The target was a DUF3253 domain-containing protein from an Anaerolineales bacterium.

Target sequence: MSSKKYTKKISDEEVRETILQMCSAAGTDSSVKPEDIAIEIYPEEWQSVLKRVRLFAKQLALTNEIEILRKGQPVDPNDFKGLIRLRVTEAFLNGDNERANLSIA

Starting minibinder sequence: QSLRRELRRLRLAMILQIRIIERLKARIQNASSSEERERLERRLERQTRQYERNFRRAEHIKEELQQQ

Predicted starting complex, target first:
């Protein structure tokens, strides 16, 4: 059996955390392309990670940690297509100490 | 204020980077192939450089805030 799913070695938590890290670094006045997140995770085969990045972006948007943007406008996390960008919410930034403390436990 | 907001986002980003870096180090130790290890080492280097940039920016902001 070939290891045709090399992306399985990249944990769901790693993908989720990378989305949040890159969006947090960009701030609420900027946005991040899913492709750039995928390239950061696995530059040699970044296309293989892109669907997972979009999947976790949806999950994070449904929990109001990020917004999914199309042409600069927030779109429905359950119904988006095409070129999107990701942006952290003020709600996530305002809770940053709580999330950081949880990671210590 | 924009400096305090930037410092808060940098601190959050750095906390998340520390977790990513720690996981990369553990995975490098347990890599099953040299190809996997080299991929992980390249990512670790990028994350470390980005962390250092964030740290320096955050220190600069803290100095500016203390002088106000």
């Amino acid at each position: 059996m070939s290891s045709k799913k090399y992306t399985k070695k990249i944990s769901d938590e790693e993908v989720r955390e990378t989305i949040l890290q890159m969006c947090s670094a960009a701030g609420t006045d900027s946005s991040v392309k899913p492709e750039d997140i995928a390239i950061e995770i696995y530059p040699e085969e970044w296309q293989s990670v892109l669907k997972r990045v979009r999947l976790f972006a949806k999950q994070l948007a449904l929990t109001n940690e990020i917004e999914i943007l199309r042409k600069g406008q927030p779109v429905d996390p359950n119904d988006f297509k095409g070129l999107i960008r990701l942006r952290v919410t003020e709600a996530f930034l305002n809770g940053d100490n709580e999330r950081a403390n949880l990671s210590i436990a | 204020q924009s400096l305090r907001r930037e410092l808060r986002r940098l601190r959050l980003a750095m906390i998340l980077q520390i977790r990513i870096i720690e996981r990369l180090k553990a995975r490098i130790q347990n890599a099953s192939s040299s190809e996997e290890r080299e991929r992980l080492e390249r990512r670790l280097e990028r994350q470390t450089r980005q962390y250092e940039r964030n740290f320096r920016r955050a220190e600069h902001i803290k100095e500016e805030l203390q002088q106000q």

All structures and outcomes here were computed, and none was measured in a laboratory.

The first mutant carried Gln1Met, at the binder's amino terminus, where glutamine had no steady contact with the target. Predicted affinity fell, and the complex could not be modelled with confidence. The contacts offered no explanation, and the starting design remained the running best.

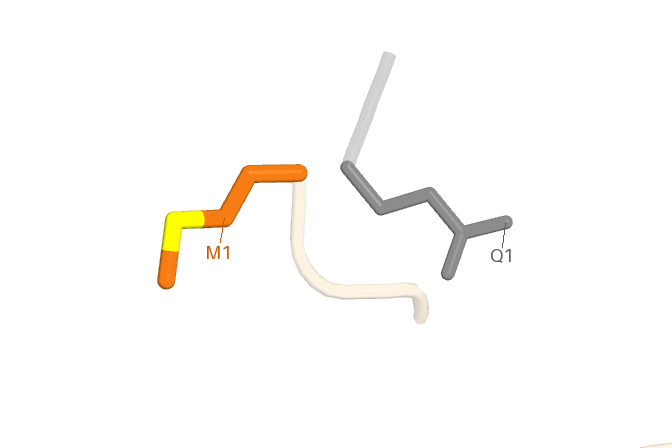
Gln1Met, with no target residue near enough to draw; close-ups show the old side chain in gray, the new one in orange and target residues in blue. In every panel, a dashed line is a polar contact in that particular model; only those that persist from model to model count as bonds in the text.

Glu52Asp shortened an acidic side chain on the binder's second helix that made no lasting contact with the target. Predicted affinity was essentially unchanged. Aspartate kept the charge and also stayed clear of the interface. It was not retained.

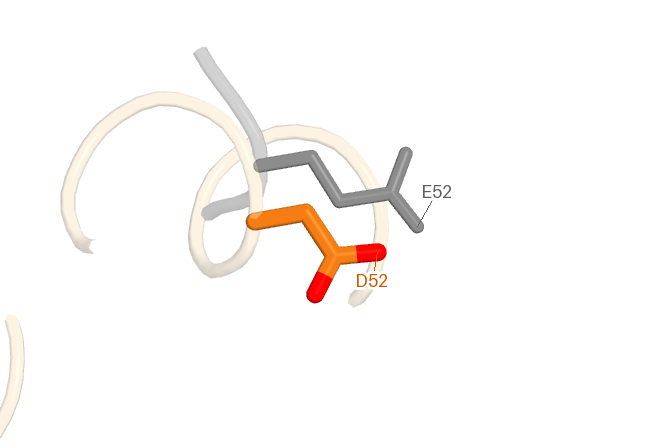
Glu52Asp, with no target residue close enough to show.

Ala13Val enlarged a residue on the first helix whose methyl group rested against the target's Ala25. Predicted affinity rose sharply, and this mutant became the running best. Valine packed against both Ser24 and Ala25 of the target. The binder's Leu12 also reached target Leu93 and its Arg23 reached target Glu14, while its Arg43 left target Ile41. Small target side chains leave room on a helix surface, and valine's compact branch probably filled space that alanine had left empty.

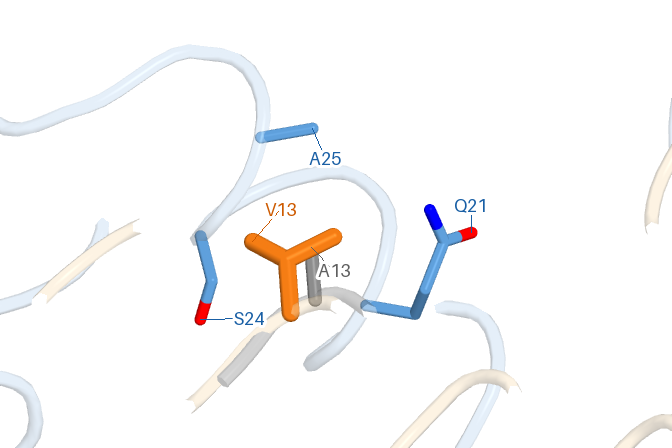
Ala13Val beside target Gln21, Ser24 and Ala25.

Arg5Leu and Ser32Gly were made together. Arg5, on the first helix, had bonded to target Thr28 and Glu90 in the starting design but had no steady partner in the running best. Ser32, in the loop between the helices, only grazed target Lys9. The pair was computed to be unfavorable and was dropped. Leu5 just brushed target Asn94, and Gly32 still grazed Lys9. These faint contacts did not explain the decline or show which mutation caused it.

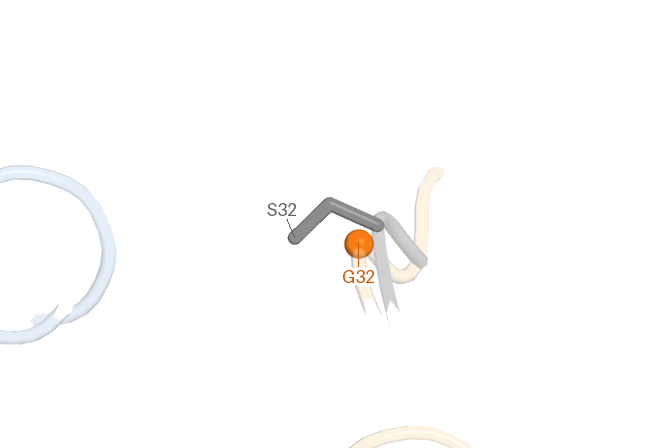
Ser32Gly, with the old binder overlaid on the new pose and no target residue in drawing range.

Gln17Ser, Arg39Leu and Arg43Ser changed both helices at once. Gln17 had packed against target Gln21. On the second helix, Arg39 had hydrogen-bonded to target Tyr6 and lain against it and Tyr42, while Arg43 formed a salt bridge with target Glu14 and a hydrogen bond with Thr18. The mutant was a better predicted binder, and all three mutations entered the running best.

The binder settled into a shifted pose. Ser17 hydrogen-bonded to target Gln21, Leu39 packed on the target's loop at Pro43 and Glu44, and Ser43 barely reached the target. Along the first helix, Leu16 gained contact with target Glu17, Ile20 with Thr18, and Arg27 with the backbone of Ile41, although Arg9 left target Ser24. Removing long side chains may have let the binder seat better, but no single mutation could be credited.

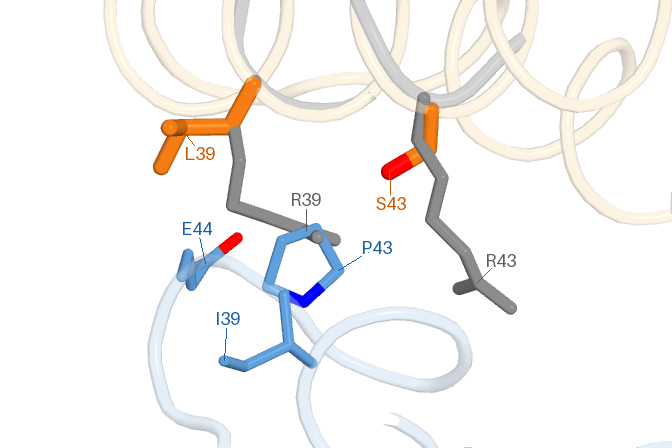
Arg39Leu and Arg43Ser near target Ile39, Pro43 and Glu44, with the old binder overlaid on the new pose.

Glu36Gln and Leu39Glu moved a negative charge along the second helix. Glu36 had lain against the like-charged Glu44 of the target, and Leu39 against Pro43 and Glu44. Predicted affinity fell, so neither was kept. Gln36 hydrogen-bonded to Glu44, but Glu39, while preserving the packing, now placed its own charge beside that residue. The repulsion had apparently just been relocated, at the price of a nonpolar partner for the proline, though the two effects were not separated.

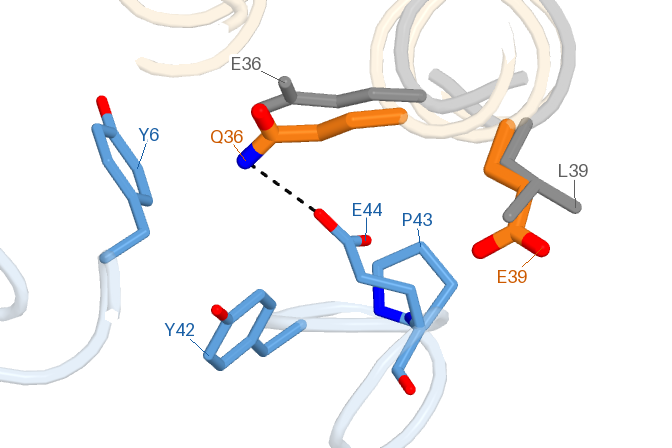
Glu36Gln and Leu39Glu with target Tyr6, Tyr42, Pro43 and Glu44.

Ser17Asn replaced the hydroxyl that hydrogen-bonded to target Gln21 with an amide. The result was expected to be a much weaker binder and was set aside. Asparagine hardly touched Gln21, and the binder's Leu40 lost its contact with target Pro43. Size alone was an unlikely cause, since the longer glutamine had been accommodated in the earlier pose. More probably, asparagine could not place its polar atoms where the new pose required them.

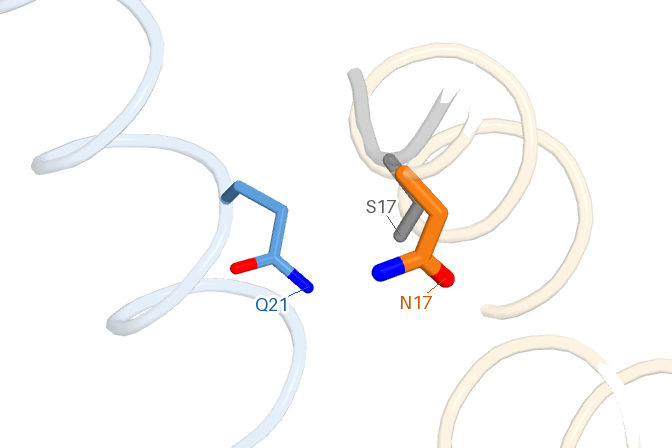
Ser17Asn next to target Gln21.

Val13Leu added a carbon to the residue packed against target Ser24 and Ala25. This was computed to be strongly unfavorable, and valine stayed. Leucine kept both contacts and also reached target Gln21, but the binder's Ile20, Leu40 and Gln47 lost their packing on target Thr18, Pro43 and Glu40, respectively. The longer side chain probably propped the helices apart. With alanine apparently too small and leucine too large, this site seemed to demand a close fit.

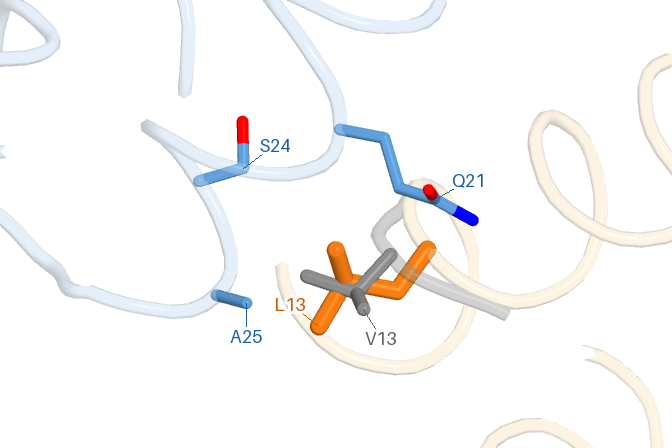
Val13Leu against target Gln21, Ser24 and Ala25.

Leu39Phe put an aromatic ring where leucine lay on target Pro43 and Glu44. The mutant was a poorer predicted binder and was not carried forward. Phenylalanine touched the same residues, and the binder's Arg9 regained target Ser24. However, its Ile20 left target Thr18 and its Arg27 lost the hydrogen bond to the backbone of target Ile41. Aromatic rings often pack well on proline, but this one may have been too bulky to leave the rest of the interface undisturbed.

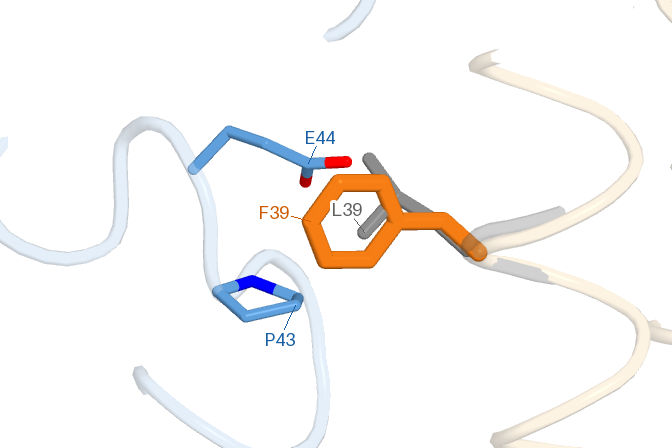
Leu39Phe at target Pro43 and Glu44, with the old binder overlaid on the new pose.

Leu12Ile and Gln47Met altered one residue on each helix. Leu12 had packed on target Phe92, while Gln47 hydrogen-bonded to target Gln21 and Glu40 and lay against the latter. Predicted affinity rose, and the mutant took over as the running best. Ile12 contacted both Phe92 and Leu93 of the target, and Met47 packed on Gln21, while the binder's Leu40 came away from target Pro43. Better nonpolar packing may have outweighed the lost hydrogen bonds, which gain little when water can replace them. Either mutation might have supplied the benefit.

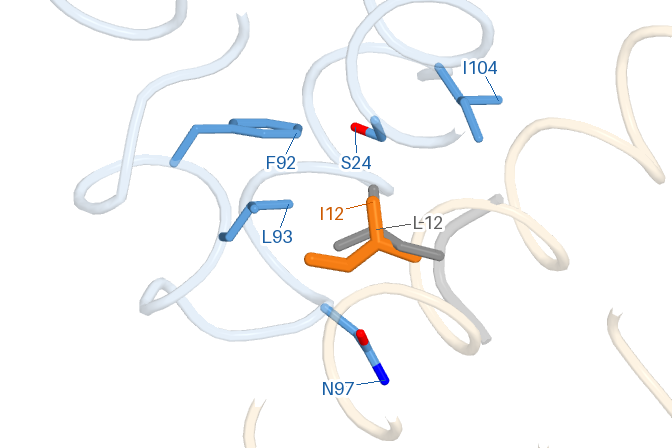
Leu12Ile among target Ser24, Phe92, Leu93, Asn97 and Ile104.

Gln1Met was then combined with Arg56Ala, on the second helix. Neither original residue had a steady target contact. The pair was computed to be about neutral and was not adopted. Both replacements also lacked steady contacts, which suggested that the earlier decline with Gln1Met reflected no general need for glutamine there.

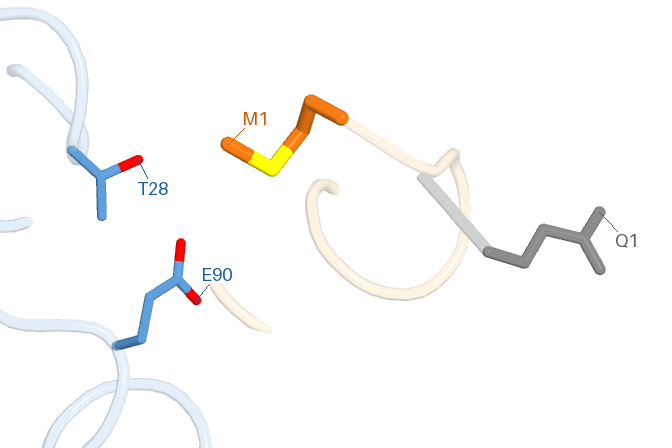
Gln1Met with target Thr28 and Glu90, the old binder overlaid on the new pose.

Arg8Glu, Val13Tyr and Gln50His came next. Arg8 had packed on and hydrogen-bonded to target Asn94, Val13 sat against target Ser24 and Ala25, and Gln50 hydrogen-bonded to target Gln21. Predicted affinity fell steeply, and the mutant was discarded. No reliable binding pose emerged, so new contacts could not be read. Tyrosine was a natural suspect at a site where even leucine had seemed too large, but the other mutations may have contributed.

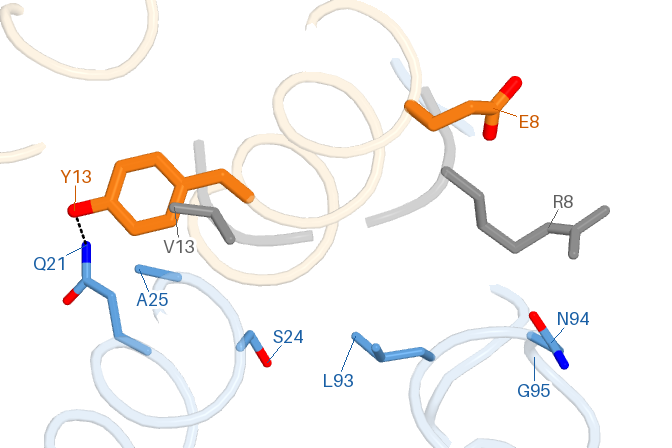
Val13Tyr and Arg8Glu with target Gln21, Ser24, Ala25, Leu93 and Asn94.

Ile20Gln and Arg23Lys changed neighbors on successive turns of the first helix. Ile20 had packed on target Thr18 and Gln21, while Arg23 formed salt bridges with target Glu13 and Glu17 and lay against Glu14. This combination was expected to be a weaker binder, leaving the running best in place. Gln20 hydrogen-bonded to Thr18 and still touched Gln21, but Lys23 kept only the packing on Glu14. The binder's Glu36 also lost a salt bridge to target Lys8, and its Met47 left Gln21. Arginine's broad guanidinium group can span carboxylates more readily than lysine's amine, which may explain the decline, although making position 20 polar could also have mattered.

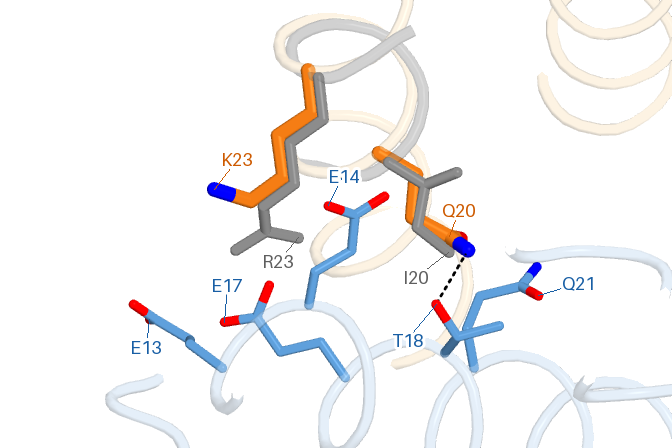
Ile20Gln and Arg23Lys facing target Glu13, Glu14, Glu17, Thr18 and Gln21.

Glu63Arg reversed a charge near the end of the second helix, where glutamate had no steady target partner. Predicted affinity held about level. Arginine found no partner either, presumably lying too far from the target's acidic residues, and it was not kept.

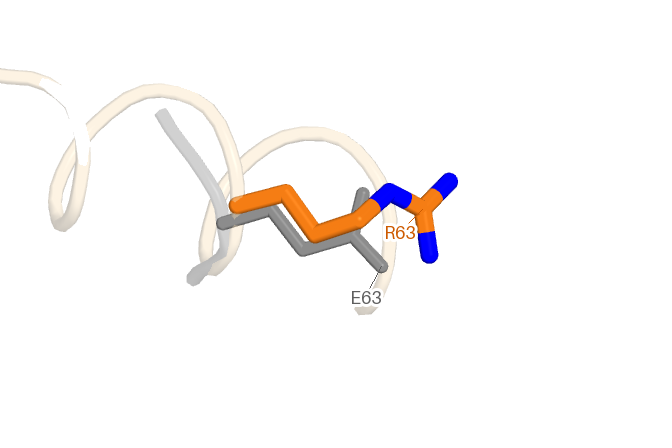
Glu63Arg, with no target residue near enough to appear.

Leu16His changed a residue in the middle of the first helix that packed against target Glu17, Leu20 and Gln21. The mutant was a far poorer predicted binder, so leucine was retained. Histidine still touched Leu20 and Gln21 and hydrogen-bonded to Glu17, but the binder's Arg23 lost its salt bridge to that glutamate, and its Glu36 lost the one to target Lys8. The polar ring probably suited Leu20 poorly and may have competed with Arg23 for Glu17.

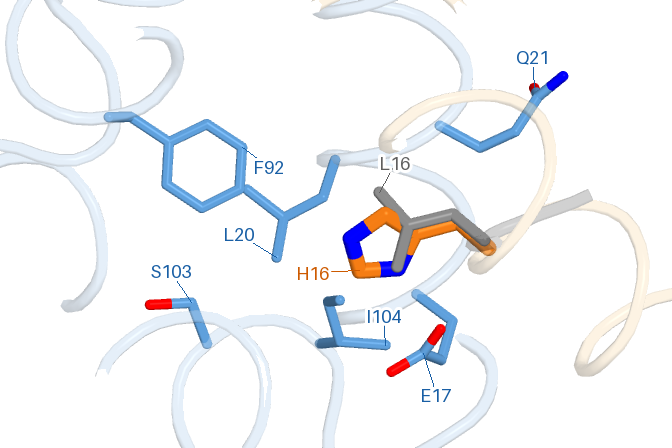
Leu16His surrounded by target Glu17, Leu20, Gln21, Phe92 and Ile104.

Ser33Gly, in the connecting loop, was paired with Asn54Ala, on the second helix. Neither old side chain touched the target consistently. The mutant was expected to bind about as well as the running best, which it did not replace. The new residues likewise stayed off the interface.

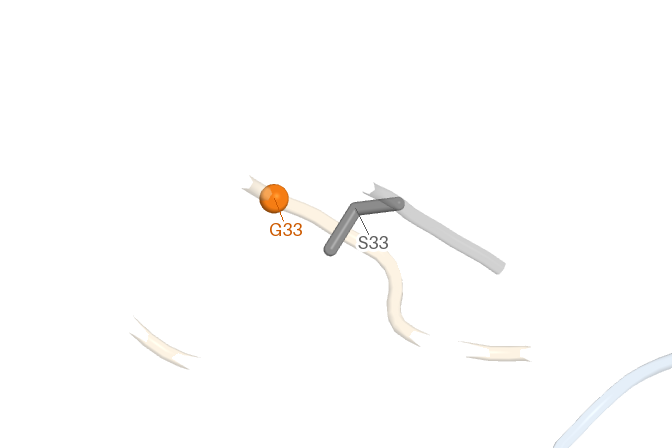
Ser33Gly, with no target residue within drawing distance.

Arg8Asn and Arg53Glu removed positive charges from both helices. Arg8 had hydrogen-bonded to and packed on target Asn94, whereas Arg53 had no steady contact. Predicted affinity hardly moved, and the running best stood. Asn8 only skimmed target Leu93, and Glu53 remained unengaged. The bond to Asn94 therefore appeared dispensable, perhaps because it lay at the edge of the interface.

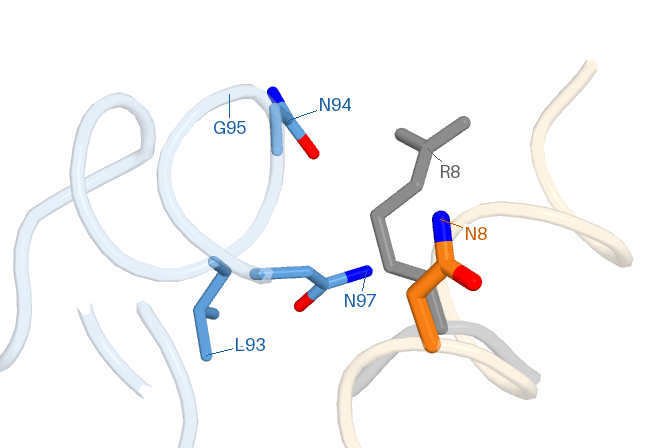
Arg8Asn near target Leu93, Asn94, Gly95 and Asn97.

Ser17Tyr, Ile20Val and Arg23Gln ran along one face of the first helix. Ser17 had hydrogen-bonded to target Gln21, Ile20 packed on Thr18 and Gln21, and Arg23 bridged target Glu13 and Glu17 while touching Glu14. Together they were computed to be highly unfavorable and were rejected. The model could not place this binder with confidence. Crowding at position 17, reduced packing at 20 and lost charge at 23 were all plausible causes that this mutant could not distinguish.

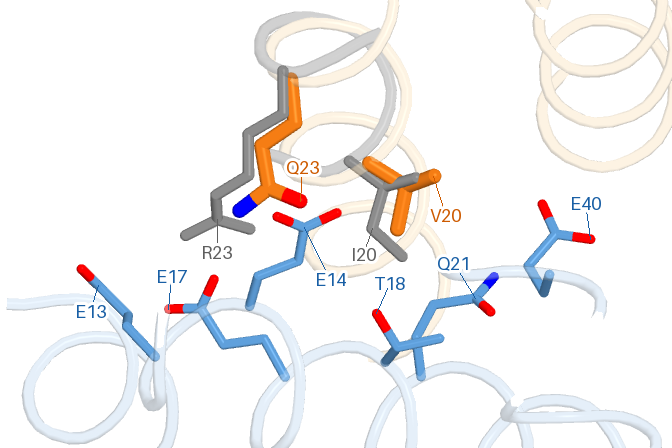
Arg23Gln and Ile20Val with target Glu13, Glu14, Glu17, Thr18, Gln21 and Glu40, the mutant overlaid on the earlier pose.

The best design overall carried Leu12Ile, Ala13Val, Gln17Ser, Arg39Leu, Arg43Ser and Gln47Met. It had a confidently modelled interface and was expected to be a much stronger binder than the starting design.

Final sequence: QSLRRELRRLRIVMILSIRIIERLKARIQNASSSEERELLERSLERMTRQYERNFRRAEHIKEELQQQ

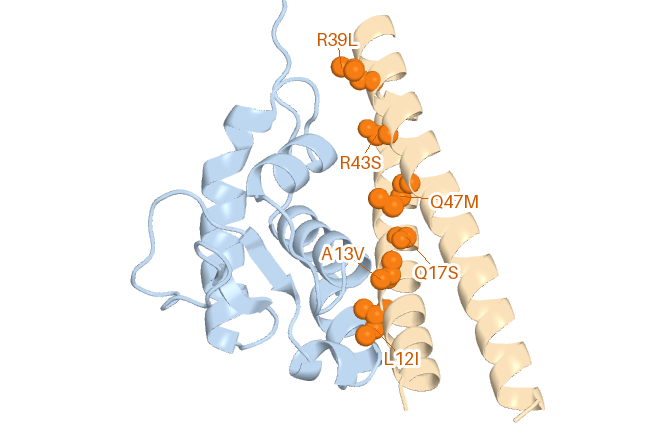
The whole final complex, with the target in pale blue, the binder in pale orange and side chains that differ from the start as orange spheres.

The predictions favored a binder whose first helix fitted closely along the target's helix from Glu13 to Ala25. The clearest preferences were for a compact valine at binder position 13 against target Ser24 and Ala25, a nonpolar leucine at 16 against target Leu20, and a small hydrogen-bonding serine at 17 beside target Gln21. Leucine at 39 suited the target's loop at Pro43 and Glu44. Evidence from combined mutations also supported isoleucine at 12 on target Phe92 and Leu93, isoleucine at 20 on Thr18 and Gln21, methionine at 47 on Gln21, and arginine at 23 facing Glu13 and Glu17. The binder's Arg27 and Arg46 paired with target Glu14 and Glu40, although neither was tested by mutation.

The predictions disfavored side chains larger than valine at 13, asparagine at 17, a polar ring at 16, and an aromatic ring or, less certainly, a negative charge at 39. Changes away from the interface brought no predicted gain, and a new hydrogen bond was no assurance of one when it came at the expense of nonpolar packing or a neighbor's salt bridge.